# Fitting an antibody to H/ACA ribonucleoprotein complex subunit 2

The starting design is an antibody Fv whose heavy chain (HC) and light chain (LC) close around the C-terminal end of its target, eukaryotic H/ACA ribonucleoprotein complex subunit 2. All structures and binding outcomes here are computed, and none has been measured.

Target: MRYSNDTDCNSKIFPLAEKELQNKLIEFVQQAQQNGFVKKGANEATKALNRGKADIVIIAADTKPIEIVLHLPILCEDKNVPYVFVGSKAALGRACGVSRDVIAVAIINDKGKSAPSVETMKDEIEKLLF

Starting design: VH: QVQLQQSGADLVRPGASVKLSCTASGFTLTRNYIHWVKQRPEQGLEWIGRINAGNGKTKYAPKFQDKATLTADTSSNTAYLQLSSLTSEDTAVYYCGRGRQVPSWGQGTTLTVSS VL: DIVMTQSQKLMSTSVGDRVSITCKASQIVGSYLAWYQQKPGQSPKPLIYLASNRHTGVPDRFTGSGSGTDFTLTINNVQSDDLADYFCLQADSNPYTFGAGTKLELK

The two are predicted to dock like this:
């Protein structure tokens, strides 16, 4: 249906995590947040990407209007950074430990250190792209 | 207008090497993974491997680890599959495929290995 | 290697029918399963990713379902344009492996 979550922006929302992968991503964000490797928000993700600090970007597919995050896939591809959409900005906010919605996060590297399990998660995301 | 244009059909002798090309138009190769797939004349599809064209990192199916070498040349926007020590088992159609945004496959290259 | 079994090699159908093409993995692959369409003389065309998500431009009559080991591609209201070979692919573990294909043809 063109007006469901999967039709109005279907070509723009790719790849979209299904429920099992989404749960893994949310748990991964929680762990990365606890270890200090998360930047929250579309602007912070953009900055992390431009500075070469982003390892993974996760974007909420229910962002309204979706156009405010659509530069992120393009920038991720430009910087060769894996990215994926999840269904819920509310879930992403909770994973980050905040009471507000979060429409995008960047998982960063810092001083040569990476988030726990980041390479495993990159592999999981890359499985979606074929 | 996104396309992957593959090199033309090739006839080679056993024991030789061949380098098949896959040129991107309408997008920048460095933003993409390029996958390679072998299809035998009897309709079997086998995944060979992939390359991250932006950083040169590769992953190979174990069967092709010693047979195939994947490279990319960003200046020509072209990915390459090199096959070594050719035998009749290497006779196949070879496809390249874009692995990021909207997936897209090249038209295929027919390779024939014959004495 | 994970073996992907498409038990039906050839299926005969009529325009307007509903057909179901099955794919069974020898080990659990979760939802890391894709479906491809290939017409004679053409390269494979991606249809479904992550078992159930349609790629852009794929008609709604194509539906992917299943998880774990048992997967189904369902084509409702078959059109003449749908007559092709259909392959599943698992991308859970290296090497990625394809099913042998199911050919859909007219009765």
């Amino acid at each position: 249906m063109r007006y469901s979550n999967d039709t109005d922006c279907n070509s723009k929302i790719f790849p979209l995590a299904e429920k099992e992968l989404q749960n893994k991503l949310i748990e991964f964000v929680q762990q990365a947040q606890q270890n200090g490797f998360v930047k929250k928000g579309a602007n912070e993700a953009t900055k992390a990407l431009n500075r070469g600090k982003a390892d993974i970007v996760i974007i909420a597919a229910d962002t309204k209007p979706i156009e405010i995050v659509l530069h992120l896939p393009i920038l991720c591809e430009d910087k060769n950074v894996p990215y994926v959409f999840v269904g819920s900005k509310a879930a992403l906010g909770r994973a980050c430990g905040v009471s507000r919605d979060v429409i995008a996060v960047a998982i960063i590297n810092d001083k040569g250190k990476s988030a726990p399990s980041v390479e495993t998660m990159k592999d999981e995301i890359e499985k979606l792209l074929f | 207008q996104v396309q992957l244009q593959q090199s033309g059909a090739d006839l080679v002798r056993p024991g030789a090497s061949v380098k098949l090309s896959c040129t991107a138009s309408g997008f920048t190769l460095t933003r993409n993974y390029i996958h390679w797939v072998k299809q035998r004349p009897e309709q079997g599809l086998e995944w060979i491997g992939r390359i991250n064209a932006g950083n040169g990192k590769t992953k190979y199916a174990p069967k092709f680890q010693d047979k195939a070498t994947l490279t990319a040349d960003t200046s020509s926007n072209t990915a390459y599959l090199q096959l070594s020590s050719l035998t009749s088992e290497d006779t196949a159609v070879y496809y390249c495929g874009r692995g990021r945004q909207v997936p897209s496959w090249g038209q295929g290259t027919t390779l024939t290995v014959s004495s | 290697d994970i073996v992907m079994t498409q038990s039906q090699k050839l299926m005969s159908t009529s325009v307007g029918d509903r057909v179901s093409i099955t794919c069974k993995a020898s080990q659990i692959v979760g939802s890391y399963l894709a479906w491809y369409q290939q017409k004679p003389g053409q390269s494979p065309k991606p249809l479904i990713y992550l078992a159930s998500n349609r790629h852009t431009g794929v008609p709604d009559r194509f539906t992917g379902s299943g998880s774990g080991t048992d997967f189904t591609l369902t084509i409702n209201n078959v059109q003449s344009d749908d007559l092709a070979d259909y392959f599943c692919l698992q991308a859970d573990s290296n090497p990625y492996t394809f099913g042998a294909g199911t050919k859909l043809e007219l009765k």

Numbering runs sequentially along each chain, without an antibody numbering scheme. The target's last residue, Phe130, sits between the two chains, among HC His35, Trp47 and Trp105 and LC Leu89 and Phe98. Just before it, target Glu126 forms a salt bridge with HC Arg50, and target Lys127 forms one with LC Asp92. On one flank, HC Arg31 meets target Glu77 and Asp78. On the other, LC CDR-L2 and the adjacent Tyr49 lie along the target loop from Phe14 to Glu18.

Each variant is compared with the baseline, the best design up to that point.

## 1. HC Arg31Gln + LC Tyr49Asp

What is the net effect of HC Arg31Gln + LC Tyr49Asp on binding? A large predicted loss.

In the baseline, Arg31 in CDR-H1 forms a salt bridge with target Asp78, while the framework residue Tyr49 rests against target Phe14 and hydrogen-bonds to the Leu16 backbone. The variant cannot be placed reliably, so its contacts are unknown. Losing a positive charge and an aromatic ring could each hurt, but this pairing cannot separate them.

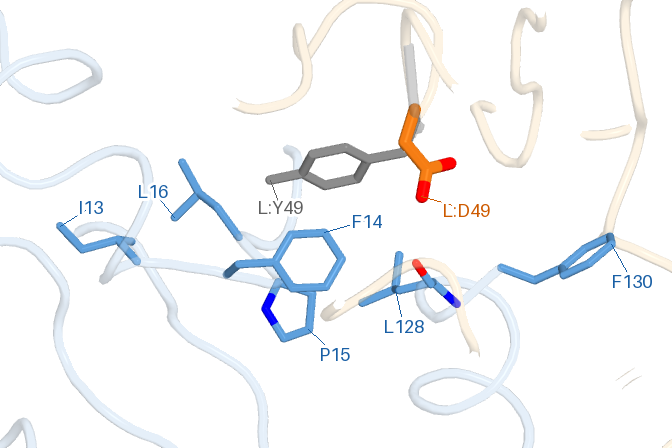
LC Tyr49Asp near target Phe14, Pro15 and Leu16, with the variant laid onto the earlier pose, the old side chain gray, the new one orange and target residues blue. The close-ups each come from a single predicted structure, whose polar contacts are dashed; the discussion ignores those that don't recur across predictions.

## 2. LC Leu50Gln

Which way does affinity move with LC Leu50Gln? It is predicted to stay about where it is.

Leu50 in CDR-L2 touches target Ala17, Glu18 and Leu128. Glutamine keeps the last two and gains a hydrogen bond to the Glu18 backbone, apparently an even trade. The baseline keeps leucine.

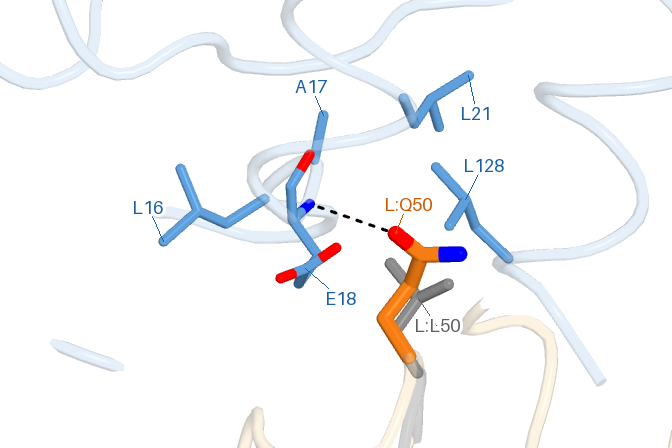
LC Leu50Gln beside target Ala17, Glu18 and Leu128.

## 3. HC Gly99Tyr

Does HC Gly99Tyr enhance affinity over the baseline? No, the modelled affinity is comparable.

Gly99 in CDR-H3 only grazes target Leu129 and Phe130. Tyrosine lies against both and also reaches Phe14 and Leu128. The extra contact brings no clear benefit, perhaps because fitting in the ring has its own cost, and glycine stays.

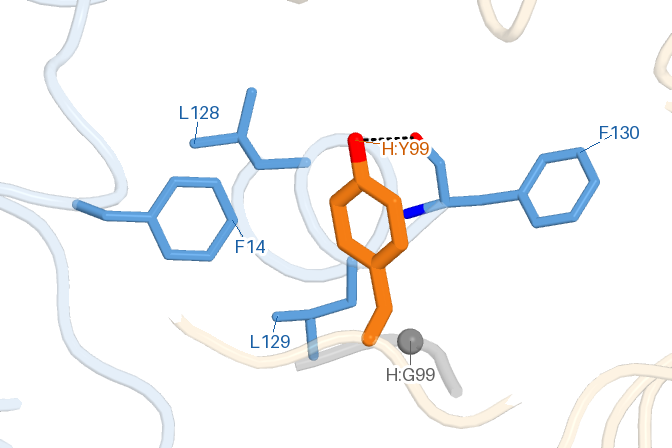
HC Gly99Tyr among target Phe14, Leu128, Leu129 and Phe130.

## 4. HC Gln101Asn

In brief, what does HC Gln101Asn do to binding? It is predicted to improve it.

This CDR-H3 substitution keeps the amide and shortens the side chain by one carbon. Both residues merely brush target Phe14, so the contacts do not explain the gain. Asn101 joins the baseline.

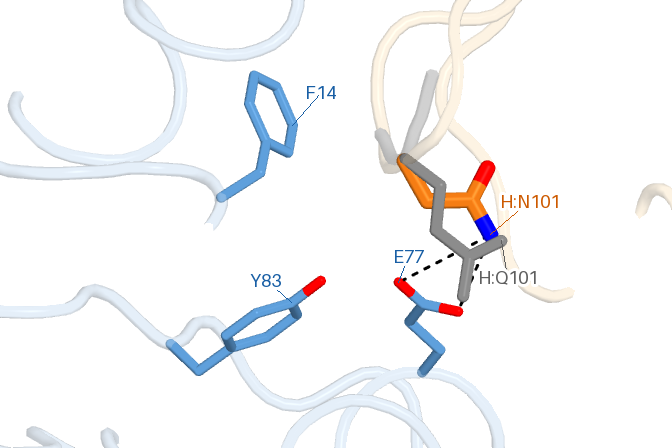
HC Gln101Asn with target Phe14, Glu77 and Tyr83.

## 5. HC Gly99Tyr

With Asn101 in place, what is the net effect of HC Gly99Tyr? A computed loss in binding.

Tyrosine again replaces glycine's slight contact with a broad one across target Phe14, Leu128, Leu129 and Phe130, now adding a hydrogen bond to the Leu128 backbone. Nothing in those contacts accounts for the decline, and the substitution is dropped. More contact need not mean a better design.

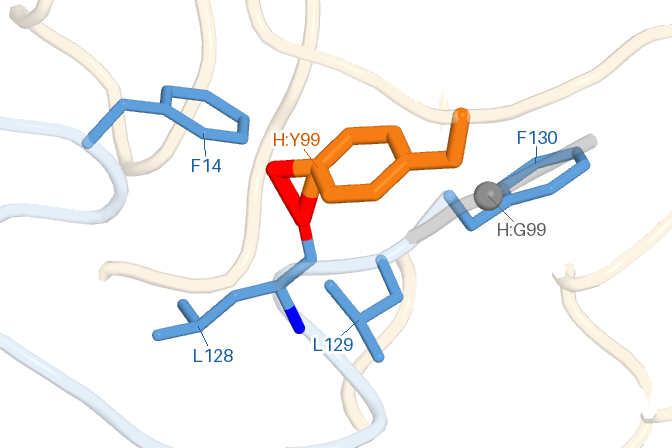
HC Gly99Tyr with target Phe14, Leu128, Leu129 and Phe130.

## 6. LC Ala91Glu

In which direction does LC Ala91Glu take affinity? Sharply downward, in the prediction.

Ala91 in CDR-L3 lightly touches target Lys127. Glutamate might seem a natural partner for that lysine, yet it makes no stable target contact. The pose shifts, and HC His35 loses its hydrogen bond to the target's Leu129 backbone. A charge is probably hard to accommodate so near the hydrophobic pocket for Phe130. Alanine stays.

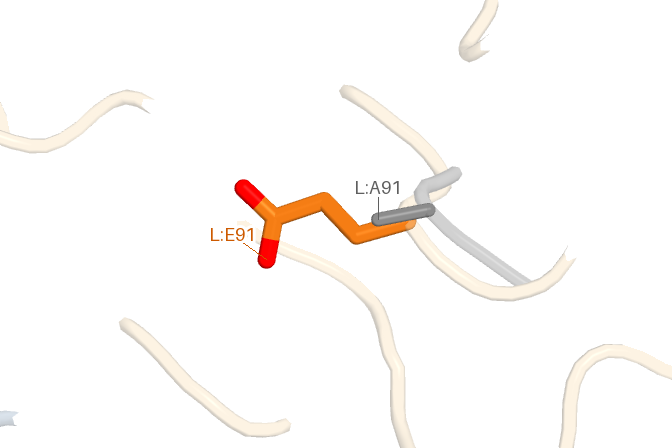
LC Ala91Glu, with the old binder laid onto the new pose and no target residue close enough to be drawn.

## 7. HC Gly99Asn

Is affinity enhanced by HC Gly99Asn? Yes, it is predicted to be.

Where glycine hardly reached the target, asparagine nestles against Leu129 and hydrogen-bonds to its backbone. LC Ala91 also comes into contact with target Phe130. A compact amide seems able to satisfy the target's backbone without the bulk of tyrosine. Asn99 is carried forward.

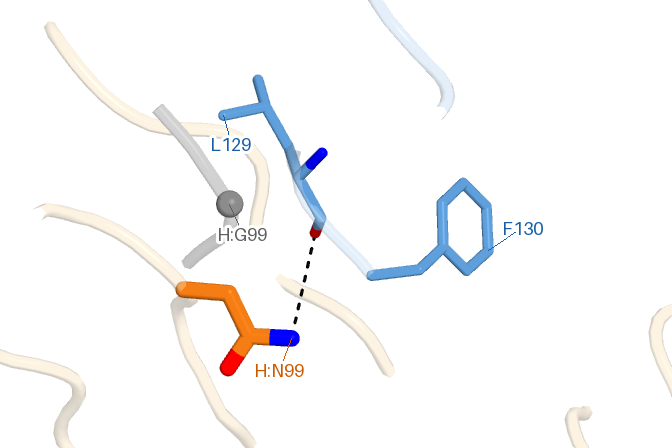
HC Gly99Asn beside target Leu129 and Phe130.

## 8. LC Tyr49Phe

How does binding fare with LC Tyr49Phe? The model has it severely impaired.

Tyr49 lies against target Phe14 and Pro15 and hydrogen-bonds to the Leu16 backbone. Phenylalanine lacks only the hydroxyl, yet the variant has no dependable pose. This suggests that the hydrogen bond is an important anchor, and that losing it may also have mattered in the first variant. Tyrosine stays.

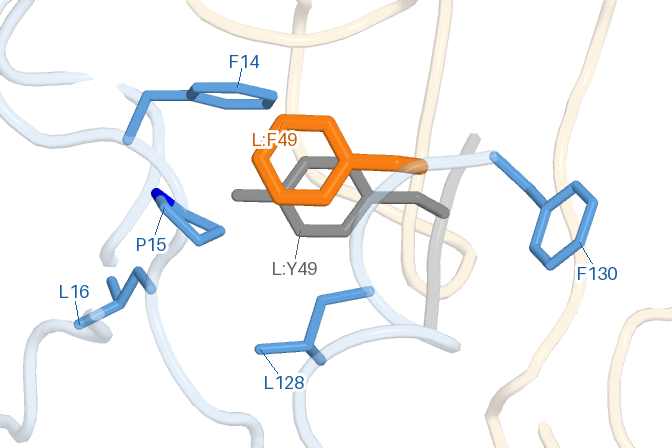
LC Tyr49Phe near target Phe14, Pro15 and Leu16.

## 9. HC Asn101Lys

What is the net result of HC Asn101Lys? A large loss in predicted binding.

In this baseline, Asn101 touches target Phe14 and hydrogen-bonds to the Ser11 backbone. Lysine does both too, but the pose shifts. HC Thr28 and Asn32 gain hydrogen bonds to target Asn80, and HC Arg31 gains one to the target's Ala54 backbone. However, Arg31 loses Glu77 and its salt bridge with Asp78, and HC Tyr33 loses target Leu129.

Since asparagine also beat glutamine, position 101 seems to prefer a short side chain. Asn101 remains.

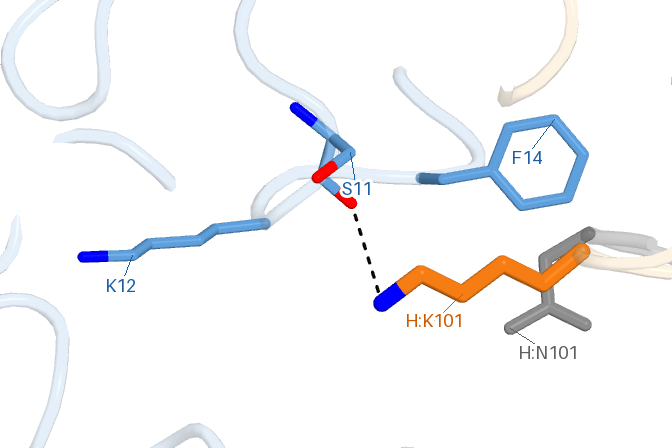
HC Asn101Lys near target Ser11, Lys12 and Phe14, with the old binder laid onto the new pose.

## 10. LC Tyr96Phe

Where does affinity go with LC Tyr96Phe? Essentially nowhere, by the computation.

Either ring at this CDR-L3 position rests against target Phe130. LC Tyr36 gains contact with Phe130, while LC Tyr32 loses a hydrogen bond to the target's Glu124 backbone. Unlike the hydroxyl of Tyr49, this one appears dispensable. With nothing gained, the baseline keeps tyrosine.

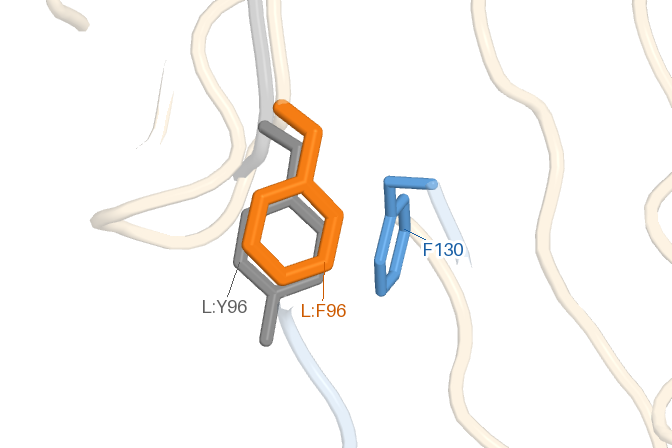
LC Tyr96Phe beside target Phe130.

## 11. HC Lys59Asn

Does the HC Lys59Asn variant show enhanced affinity? No, its predicted affinity is greatly diminished.

Lys59 in CDR-H2 forms a salt bridge with target Glu126. Asparagine, shorter and uncharged, holds no lasting target contact. HC Arg31 gains contact with target Asp78, but HC Asn99 loses its hold on target Leu129, including the hydrogen bond. The salt bridge may help steady the target's whole C-terminal end, and lysine stays.

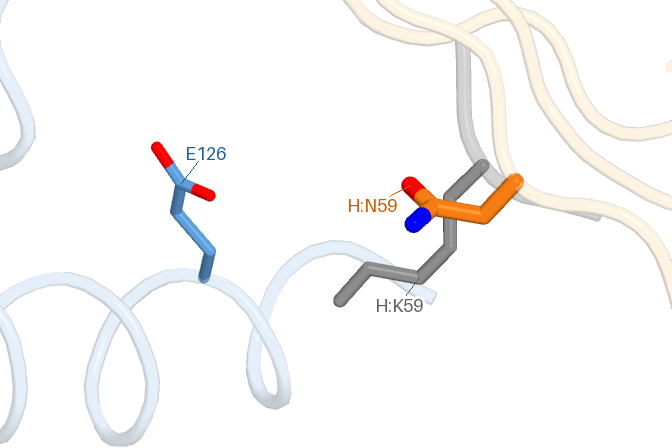
HC Lys59Asn and target Glu126.

## 12. HC His35Ile

What does HC His35Ile mean for binding? A predicted improvement.

His35 in CDR-H1 touches target Phe130 and hydrogen-bonds to the Leu129 backbone. Isoleucine keeps only the Phe130 contact, and its neighbours readjust. HC Arg50 reaches target Phe130, HC Arg100 reaches Leu129, and LC Tyr36 hydrogen-bonds to the Phe130 backbone. Meanwhile, HC Asn101 lets go of target Ser11 and Phe14, and LC Ala91 loses its firm contact with Phe130.

A nonpolar wall plausibly suits the phenyl ring better, especially with Asn99 already bonding to the Leu129 backbone. Ile35 enters the baseline.

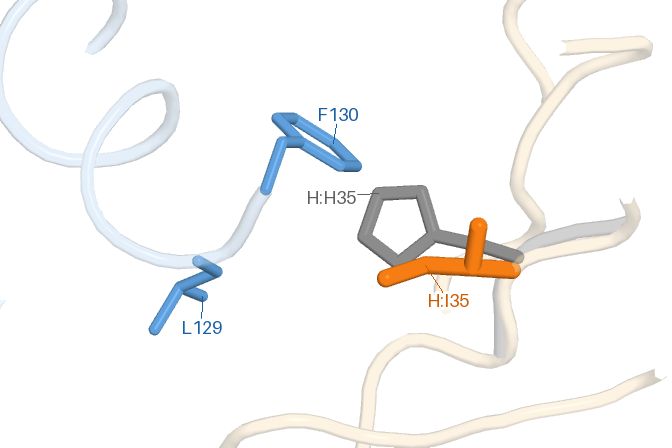
HC His35Ile beside target Leu129 and Phe130.

## 13. HC Asn99His

On balance, how does HC Asn99His affect binding? The predicted effect is a loss.

Histidine preserves asparagine's contact and backbone hydrogen bond with target Leu129, and also touches Phe130. But HC Arg100 loses Leu129, and LC Tyr36 loses its bond to the Phe130 backbone. As may be true of tyrosine here, the ring seems to crowd its surroundings. Asn99 is retained.

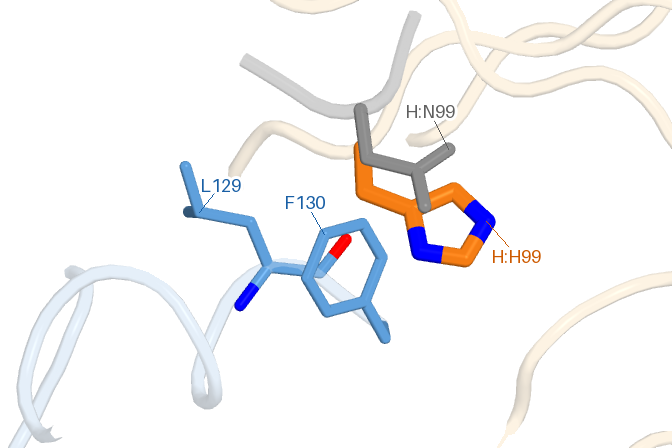
HC Asn99His beside target Leu129 and Phe130.

## 14. HC Lys59Asn

With Ile35 in place, which way does HC Lys59Asn move affinity? Downward, according to the model.

The salt bridge to target Glu126 disappears again, and asparagine makes no steady contact. This time HC Tyr33 and Arg50 gain hydrogen bonds to Glu126 and its backbone respectively, and HC Asn101 regains target Phe14, though LC Tyr36 loses its bond to Phe130. The new contacts may soften the loss, but they do not appear to replace the charge pair. Lys59 stays.

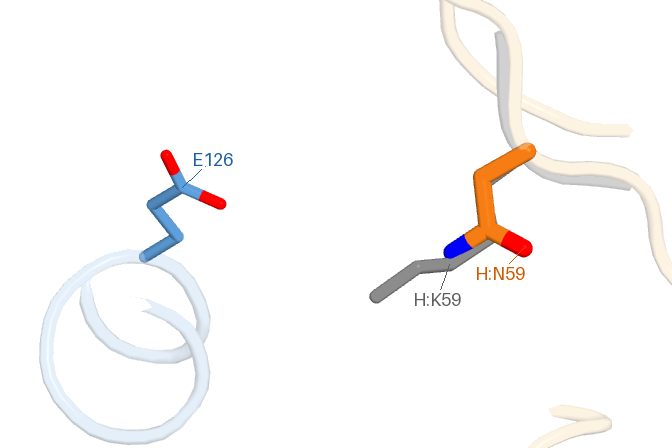
HC Lys59Asn with target Glu126.

## 15. LC Leu50Gln + LC Ala91Leu

Does LC Leu50Gln + LC Ala91Leu enhance affinity over the baseline? Yes, the computed affinity is higher.

Gln50 gives up target Ala17, keeps Glu18, Leu21 and Leu128, and hydrogen-bonds to the Glu18 backbone. Where Ala91 only skimmed target Lys127 and Phe130, Leu91 sits against Phe130 and bonds to Lys127 through its own backbone.

Elsewhere, hydrogen bonds form from HC Tyr33 to target Glu126, from HC Asn99 to the Phe130 backbone, and from the LC Ser31 backbone to Glu20. LC Thr56 loses its bond to target Ser11, LC Leu89 loses Phe130, and LC Asp92 loses its salt bridge with Lys127.

Leu50Gln alone was neutral on an earlier baseline, which hints that Leu91 contributes by lining the pocket. Leu91 is never tested alone, however, so the gain belongs to the pair. Both are kept.

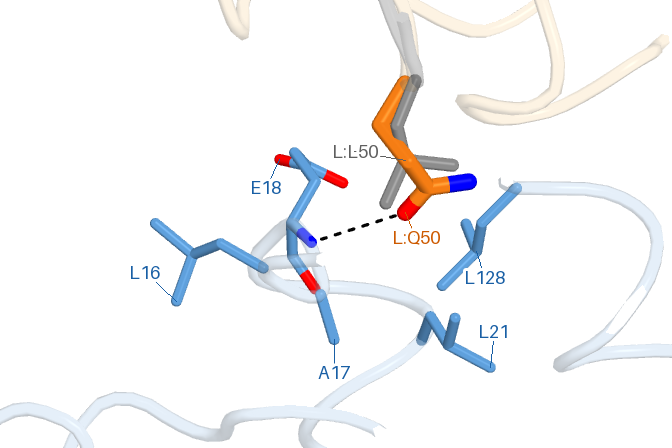
LC Leu50Gln beside target Glu18, Leu21 and Leu128.

## What this target wants

The best design carries HC His35Ile + Gly99Asn + Gln101Asn and LC Leu50Gln + Ala91Leu. It is predicted to bind far better than the start, with a confidently modelled interface.

Final design: VH: QVQLQQSGADLVRPGASVKLSCTASGFTLTRNYIIWVKQRPEQGLEWIGRINAGNGKTKYAPKFQDKATLTADTSSNTAYLQLSSLTSEDTAVYYCGRNRNVPSWGQGTTLTVSS VL: DIVMTQSQKLMSTSVGDRVSITCKASQIVGSYLAWYQQKPGQSPKPLIYQASNRHTGVPDRFTGSGSGTDFTLTINNVQSDDLADYFCLQLDSNPYTFGAGTKLELK

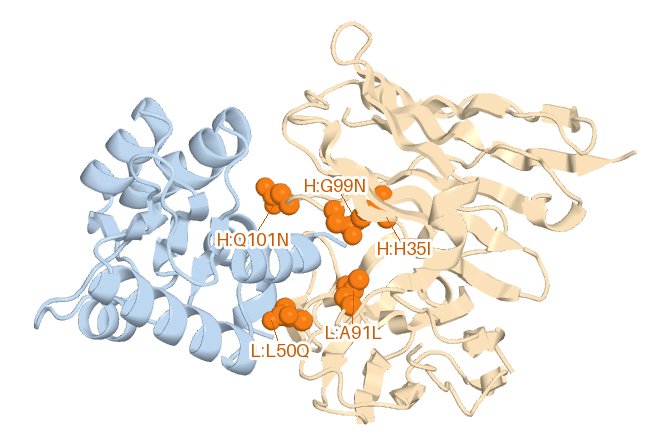
The final complex, with the target pale blue, the binder pale orange and the side chains that differ from the start as orange spheres.

The predictions favor a largely nonpolar pocket for target Phe130, built from HC Ile35 and Trp47, LC Leu91 and an aromatic ring at LC 96. They favor short amides in CDR-H3: Asn99 bonds to the target's terminal backbone, while the benefit of Asn101 has no clear contact behind it.

Around that pocket, the favored design meets acidic target residues with positive charges. HC Lys59 and Arg50 pair with Glu126, Arg31 with Asp78, and Arg100 with Glu77, although only Lys59 is tested by itself. The target's Phe14 to Glu18 loop calls for tyrosine at LC 49, hydroxyl included, and accepts leucine or glutamine at LC 50.

The predictions argue against glutamate at LC 91, bulky rings at HC 99, lysine at HC 101, and giving up either the Lys59 charge or the Tyr49 hydroxyl.